# Design review: a minibinder for a fish C-type lectin domain

This site asks a binder to solve two chemical problems at once: satisfying the backbone of an exposed strand edge, and covering the nonpolar face of a neighbouring helix, with charged side chains bordering both. The target is a C-type lectin domain-containing protein from Percomorphaceae. All structures and binding outcomes here are computed, not measured.

Target sequence: MFWSGSVPHDFQWVDAEHACIKVGGNLASIHSPEENVFLAQLIERVTGHRLHTWIGGHDAVREGTWLWSDGTEFDYVRWSLGEPNNYGIEHCIEMNWGGNYWNDQKCHHGKPFVCAKDL

Starting minibinder, 68 residues: GVKVLPANPEEVLIEIETDADNPEAMEKAKEEAKKKARELMKEYGVGMVLWKFVLNGKKEIVIPFYKQ

Predicted complex (target, then binder):
Amino acid sequence: MFWSGSVPHDFQWVDAEHACIKVGGNLASIHSPEENVFLAQLIERVTGHRLHTWIGGHDAVREGTWLWSDGTEFDYVRWSLGEPNNYGIEHCIEMNWGGNYWNDQKCHHGKPFVCAKDL
Amino acid sequence: GVKVLPANPEEVLIEIETDADNPEAMEKAKEEAKKKARELMKEYGVGMVLWKFVLNGKKEIVIPFYKQ
């Protein structure tokens, strides 16, 4: 009997946030280029892939006003060229798009996710 | 440690302390998580396993993981 692991790809952003809350955290916030690289590398080391991954950024309350779900200041961005393009329904942030960049995406799409909590 | 999450027994938390900046420690943590997930499959159904990495006592990072 052998075992192999895989990462879930079927969580909408809100379901991912809820899962993070259940374990005492939130979808991850990113506040520096060093944190962005660290998280991307951690995801790759654990899962084997630089997955397009939900993080805690959203502008669902007001378009163009970005917030982290964990309530920390939105003080750093790593948008891909031309992003956020804001097609009017892309209110959630995925990381690892086109390398180490962020993309705004439809919040109901299924993706893997990463949670964080400072201790 | 291992915690079964509320209302969905197919979601189980595996907590692993490791040094995320050490590749050898990360591989050891990954293998320990696989072993624990295998044990949980015997006791529960296949579902989502949440790997909680406690990094240097300062940060918890959780990455979800399905057992195949």
């Amino acid at each position: 009997m052998f075992w192999s692991g895989s990462v879930p790809h079927d969580f909408q952003w809100v379901d991912a946030e809820h899962a993070c809350i259940k374990v005492g955290g939130n979808l991850a916030s990113i506040h520096s280029p060093e944190e962005n690289v660290f998280l991307a590398q951690l995801i790759e080391r654990v899962t084997g892939h630089r997955l397009h991954t939900w993080i805690g950024g959203h502008d669902a309350v007001r378009e163009g006003t970005w917030l982290w779900s964990d309530g920390t200041e939105f003080d750093y961005v790593r948008w891909s060229l031309g992003e956020p393009n804001n097609y009017g329904i892309e209110h959630c942030i995925e990381m690892n798009w086109g390398g180490n960049y962020w993309n705004d995406q439809k919040c109901h799409h299924g993706k893997p996710f990463v949670c964080a909590k400072d201790l | 440690g291992v915690k079964v999450l509320p209302a969905n027994p197919e979601e189980v938390l595996i907590e692993i302390e490791t040094d995320a900046d050490n590749p050898e420690a990360m591989e050891k943590a990954k293998e320990e998580a696989k072993k624990k997930a295998r044990e949980l499959m015997k006791e529960y159904g296949v579902g989502m396993v949440l790997w909680k990495f406690v990094l240097n006592g300062k940060k918890e990072i959780v990455i979800p993981f399905y057992k195949q």

In the starting model, binder strand 4 runs along the target's edge, with binder K58, E60 and V62 making backbone hydrogen bonds to target L119, K117 and C115, respectively. Binder I61 and I63 cover target helix residues L39, L42, I43 and V46, supported by binder W51, F53 and L55 on strand 3. Each mutant is built on and compared with the current lead, initially this design.

## I61F

Binder I61, on strand 4, rests against target L39 and L42. The mutant is predicted to bind about as well as the current lead, so isoleucine stays. The phenyl ring also reaches target F38, V114 and A116, suggesting that there is room for more bulk but little reward for it.

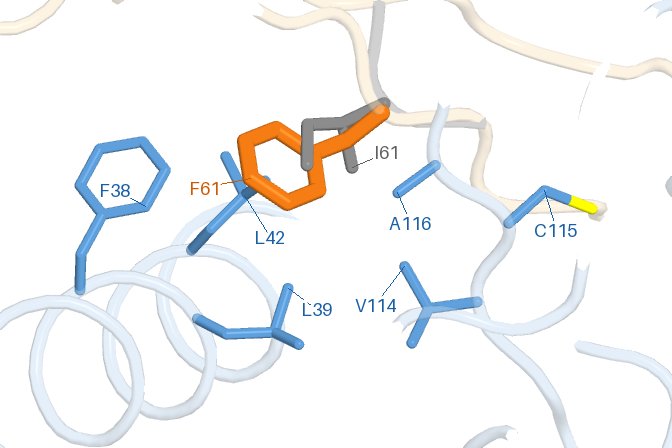
I61F beside target F38, L39, L42 and V114, with the old side chain gray, the new one orange and target residues blue. Throughout, dashed lines are the polar contacts of just the one model drawn; the text counts only contacts that most of the models share.

## Y66R

Binder Y66, at the end of strand 4, only grazes target loop residues S4, G5, S6 and P8. The substitution seems to help predicted binding, and this mutant becomes the current lead. R66 makes a backbone hydrogen bond with target V7, lies against V7 and H9, and forms a salt bridge with D10. A flexible, positively charged side chain plausibly suits this partly acidic loop better than a ring.

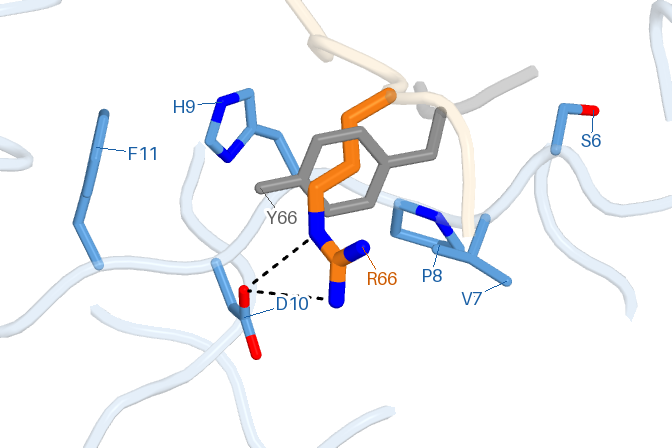
Y66R with target V7, P8, H9 and D10.

## A20I+I61V

Binder loop residue A20 sits at the fringe of target F38 and R45, while binder I61 now covers target F38, L39 and L42. Together, the substitutions make predicted binding far weaker and are dropped. I20 meets target F38, but V61 loses it. Thinner packing at the centre may be responsible, though neither substitution is tested alone.

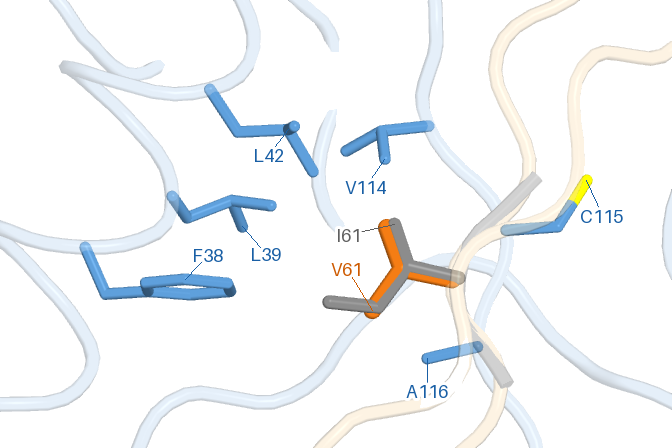
I61V with target F38, L39 and L42.

## I16V

Binder I16, on strand 2, contacts target F2. Relative to the current lead, I16V is expected to bind worse. Valine has no stable target contact, probably because it is too short to reach the ring.

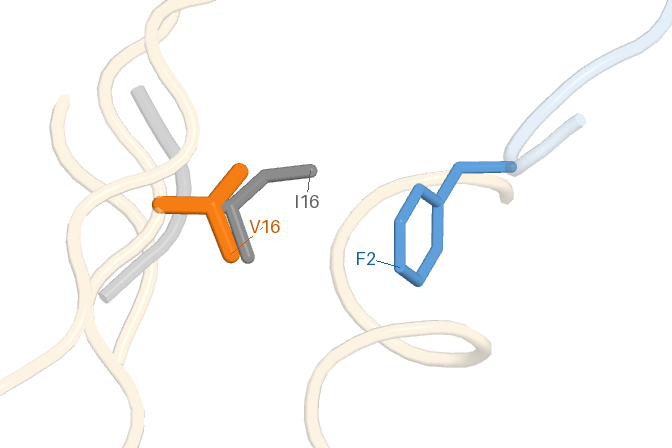
I16V with target F2.

## A37W+K59V

Binder A37, in helix 1, lies against target W3, and binder K59, on strand 4, brushes target S29, E35 and A116 through L119. The pair is predicted to bind far worse. No reliable bound arrangement emerges, so new contacts cannot be assigned. Crowding by tryptophan and loss of a positive charge near target E35 and D118 are both possible causes.

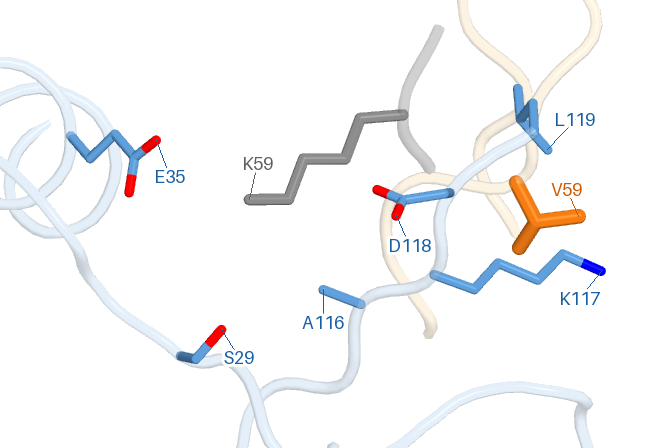
K59V overlaid on the earlier design's pose, with target E35, K117 and D118.

## Q68D

Binder Q68, the last residue, touches target G5 and V7 and makes a backbone hydrogen bond with G5. The substitution appears to hurt modelled binding. D68 keeps V7 but loses G5, suggesting that a shorter, charged side chain holds the tail less well against this loop.

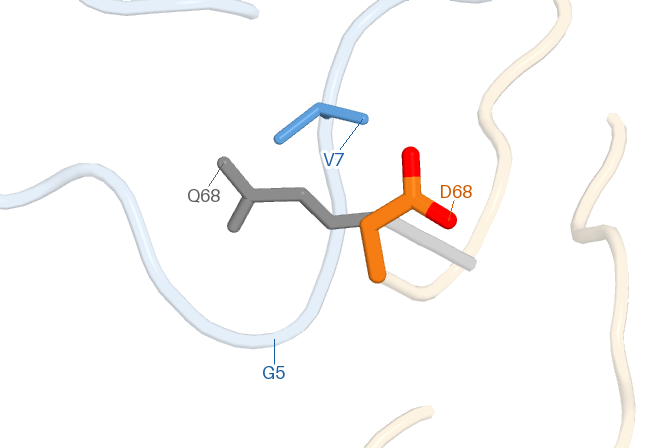
Q68D with target G5 and V7.

## K67N

Binder K67, in the same tail, skims target W3 and G5. K67N lowers predicted affinity. Asparagine retains only a glancing contact with W3, and elsewhere binder I16 and V49 lose target F2 while binder E60 loses its salt bridge to target K117. The small local change does not explain the result, so the effect may be indirect.

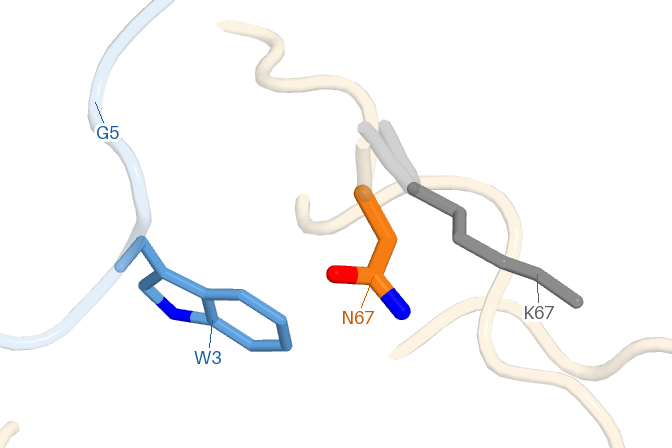
K67N with target W3 and G5.

## F65Q

Binder F65, on strand 4, sits among target F2, V7, P8, V46 and T47. Against the current lead, F65Q is computed to bind worse. Glutamine makes only marginal contact with target W3, H9, V46 and T47. A polar amide is probably a poor replacement for the ring in this largely nonpolar space between loop and helix.

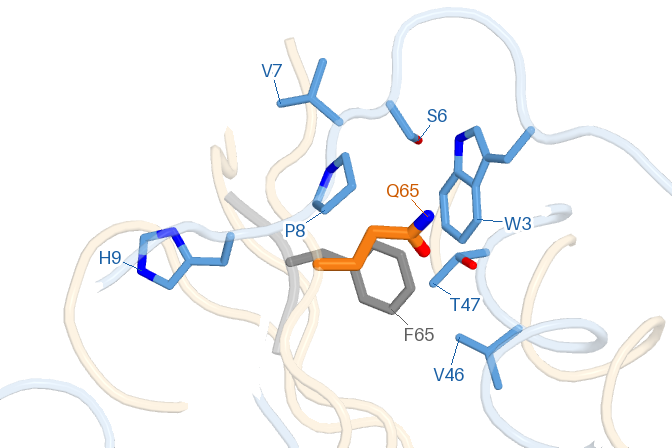
F65Q with target V7, P8, V46 and T47.

## E60R

Binder E60 pairs its backbone with target K117, forms a salt bridge to that lysine, and rests against K117 and L119. Arginine here is predicted to make binding far worse. The mutant cannot be placed on the target with confidence. The larger side chain may fit poorly beside the paired strands, with repulsion from K117 possibly adding to the cost.

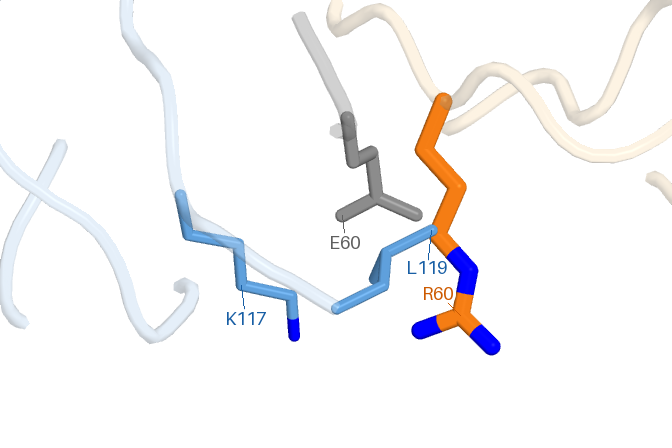
E60R overlaid on the earlier design's pose, with target K117 and L119.

## R66P

Binder R66 holds target V7, H9 and D10, using both backbone and side chain. Proline seems to hurt predicted binding severely. The model finds no dependable complex. Proline removes the charge and the backbone NH and restricts the chain's shape, any of which could undo the loop contact.

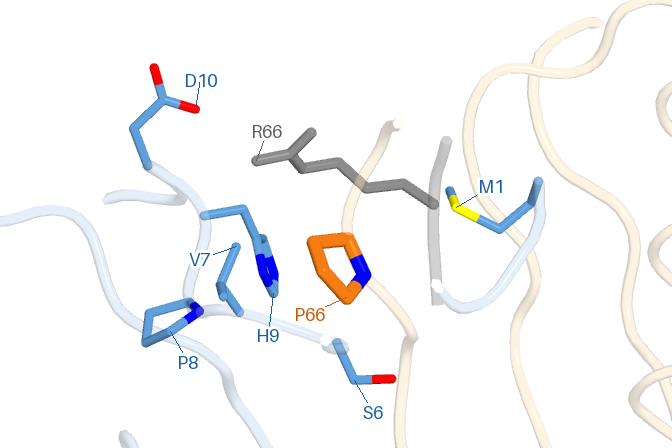
R66P with target V7, P8, H9 and D10.

## E60Y

Binder E60 lies against target K117 and L119 within the strand pairing. Tyrosine renders the binder far weaker in the prediction. Its placement is uncertain, as with arginine. Since tyrosine is neutral, charge reversal cannot account for both results, and bulk or the lost salt bridge is a likelier shared cause.

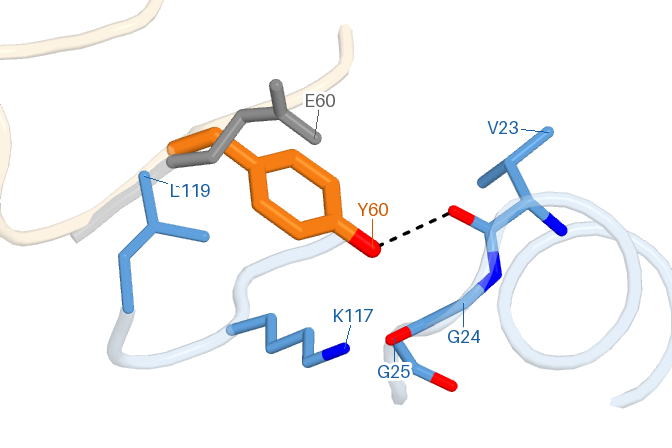
E60Y with target V23, K117 and L119.

## R66F

Binder R66 lies along target V7 and H9 and pairs its charge with target D10. Relative to the current lead, R66F is expected to bind far worse. No convincing bound structure results. A rigid, uncharged ring may suit this loop poorly, consistent with the weaker prediction for the original tyrosine.

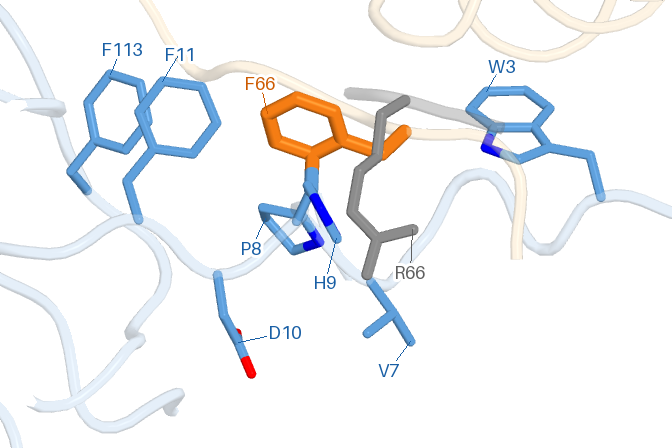
R66F with target V7, H9, D10 and F11.

## K30I+W51I

Binder K30, in helix 1, contacts target F2, and binder W51, on strand 3, contacts target F2 and V46. The pair is predicted to bind far better and joins Y66R in the current lead.

The binder shifts on the target. I30 now covers target L42, R45 and V46, while I51 only brushes V46. Binder L13 gains target V23, and binder K34 meets target V46 and hydrogen-bonds to the backbone of R45. In exchange, binder I16 and K34 leave target F2, and binder M26 leaves target R45. A nonpolar residue at 30 and less bulk at 51 may let the two helices settle together, but neither substitution can be credited separately.

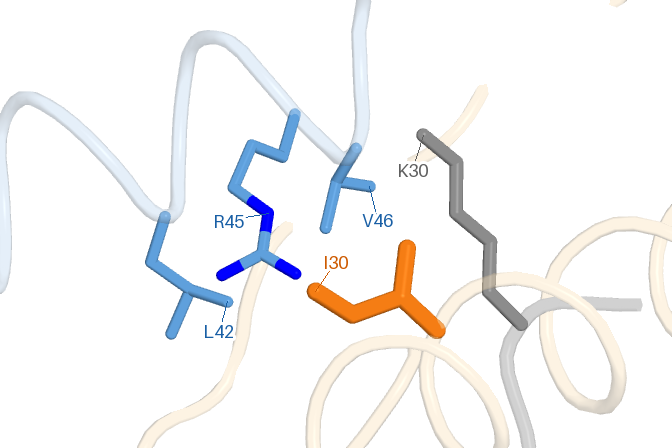
K30I with target L42, R45 and V46, the old binder overlaid on the new pose.

## P6K

Binder P6, on strand 1, has no persistent contact with the target. P6K appears to help computed binding and is carried forward. The new lysine lies near target K22, a like charge, so the contacts do not explain the gain. One possibility is that removing proline favors a more regular strand.

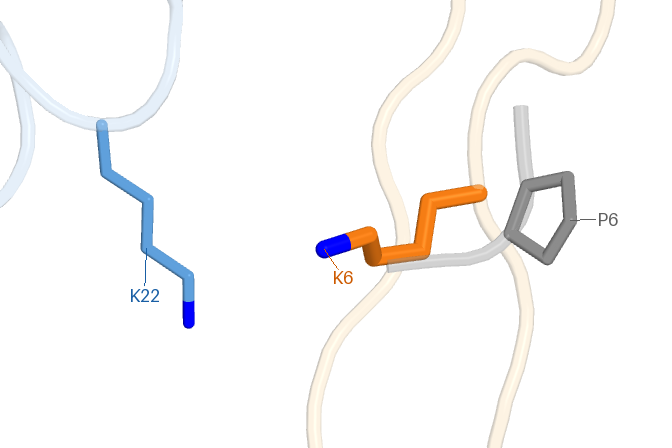
P6K with target K22.

## E60V

In the current lead, binder E60 still pairs with the backbone of target K117 and touches K117 and L119, but makes no salt bridge. E60V leaves predicted affinity about the same and is not adopted. Valine keeps the backbone bond and the L119 contact, although binder K52 loses its hydrogen bond to target V23. A compact, strand-favoring residue apparently suffices in this pose. Arginine and tyrosine were tried on an earlier lead, so size may not be the only difference.

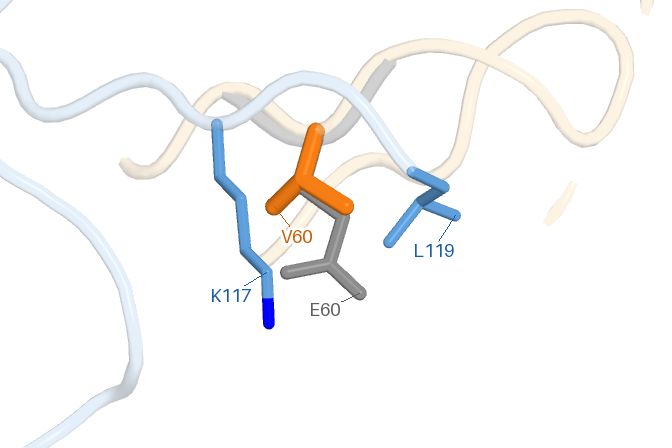
E60V with target K117 and L119.

## E10M

Binder loop residue E10 just reaches target F2. Compared with the current lead, E10M is expected to bind much the same and is set aside. Methionine skims target F2, W3 and S4, probably burying too little surface to matter.

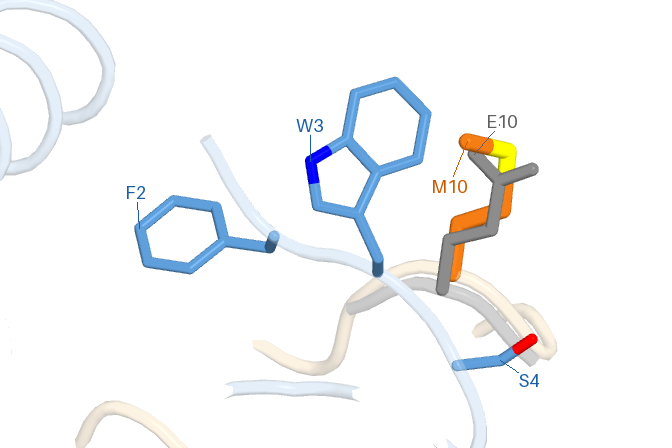
E10M with target F2, W3 and S4.

## P9V

Binder P9, in the same loop, makes no lasting target contact. The mutant is predicted to bind about equally well, and proline stays. Valine is likewise out of contact, which fits a position outside the interface.

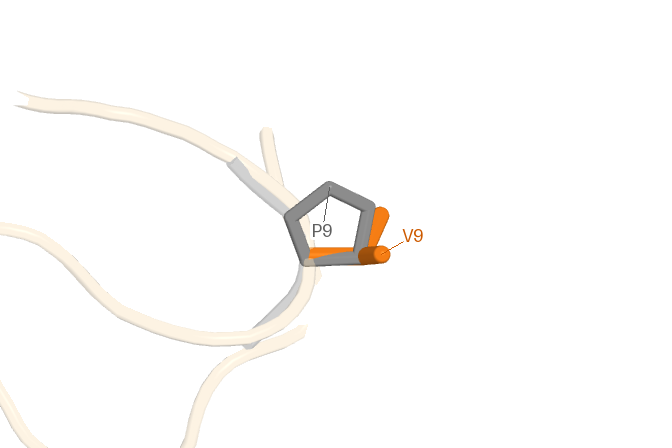
P9V, with no target residue near enough to draw.

## L13I+L55V

Binder L13, on strand 2, rests on target V23, and binder L55, on strand 3, on target F38. The pair seems to do little to modelled binding and is not kept. I13 loosens its contact with V23, V55 retains F38, and binder M26 and M48 gain target F38 and H9, respectively. Small losses and gains may cancel.

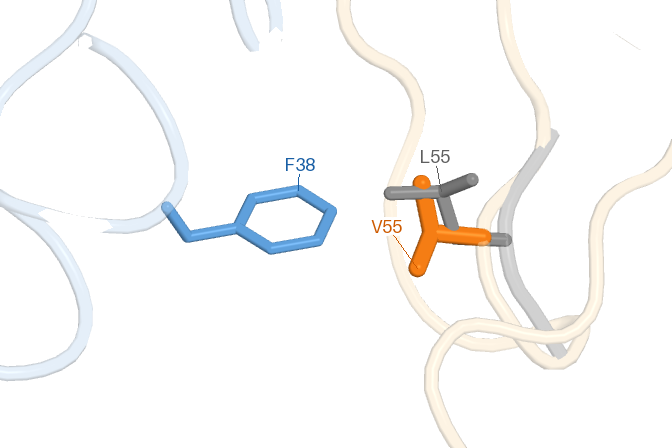
L55V with target F38.

## P6K+K30I+W51I+Y66R

The best design in the series carries these four substitutions and is predicted to bind far better than the start.

Final sequence: GVKVLKANPEEVLIEIETDADNPEAMEKAIEEAKKKARELMKEYGVGMVLIKFVLNGKKEIVIPFRKQ

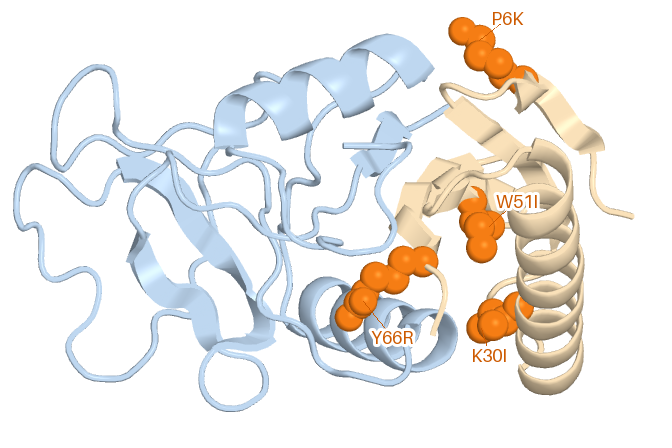
The final complex, with the target pale blue, the binder pale orange and side chains that differ from the start as orange spheres.

## What this target wants from a binder

The predictions favor a binder strand paired through positions 58, 60 and 62 with target L119, K117 and C115, backed by nonpolar side chains. Binder I61, I63 and F65, together with F53 and L55, cover the target helix from F38 to V46. Isoleucines at binder 30 and 51 are favored as a pair. At the rim of the final model, binder E11 and E27 form salt bridges with target K22 and R45, though neither is tested by substitution.

Arginine is the preferred residue among those tried at binder 66, but in the final model it rests on target P8 without the D10 salt bridge, so that bridge should not be assumed essential. Lysine is favored over proline at binder 6.

The predictions argue against arginine or tyrosine at binder 60, proline or aromatic rings at 66, and glutamine at 65. They also disfavor I16V, K67N, Q68D, A20I+I61V and A37W+K59V. All of these penalties come from before the binder shifts, and may differ in the final pose. Extra nonpolar character at binder loop position 10, or extra bulk at 61, brings no predicted benefit.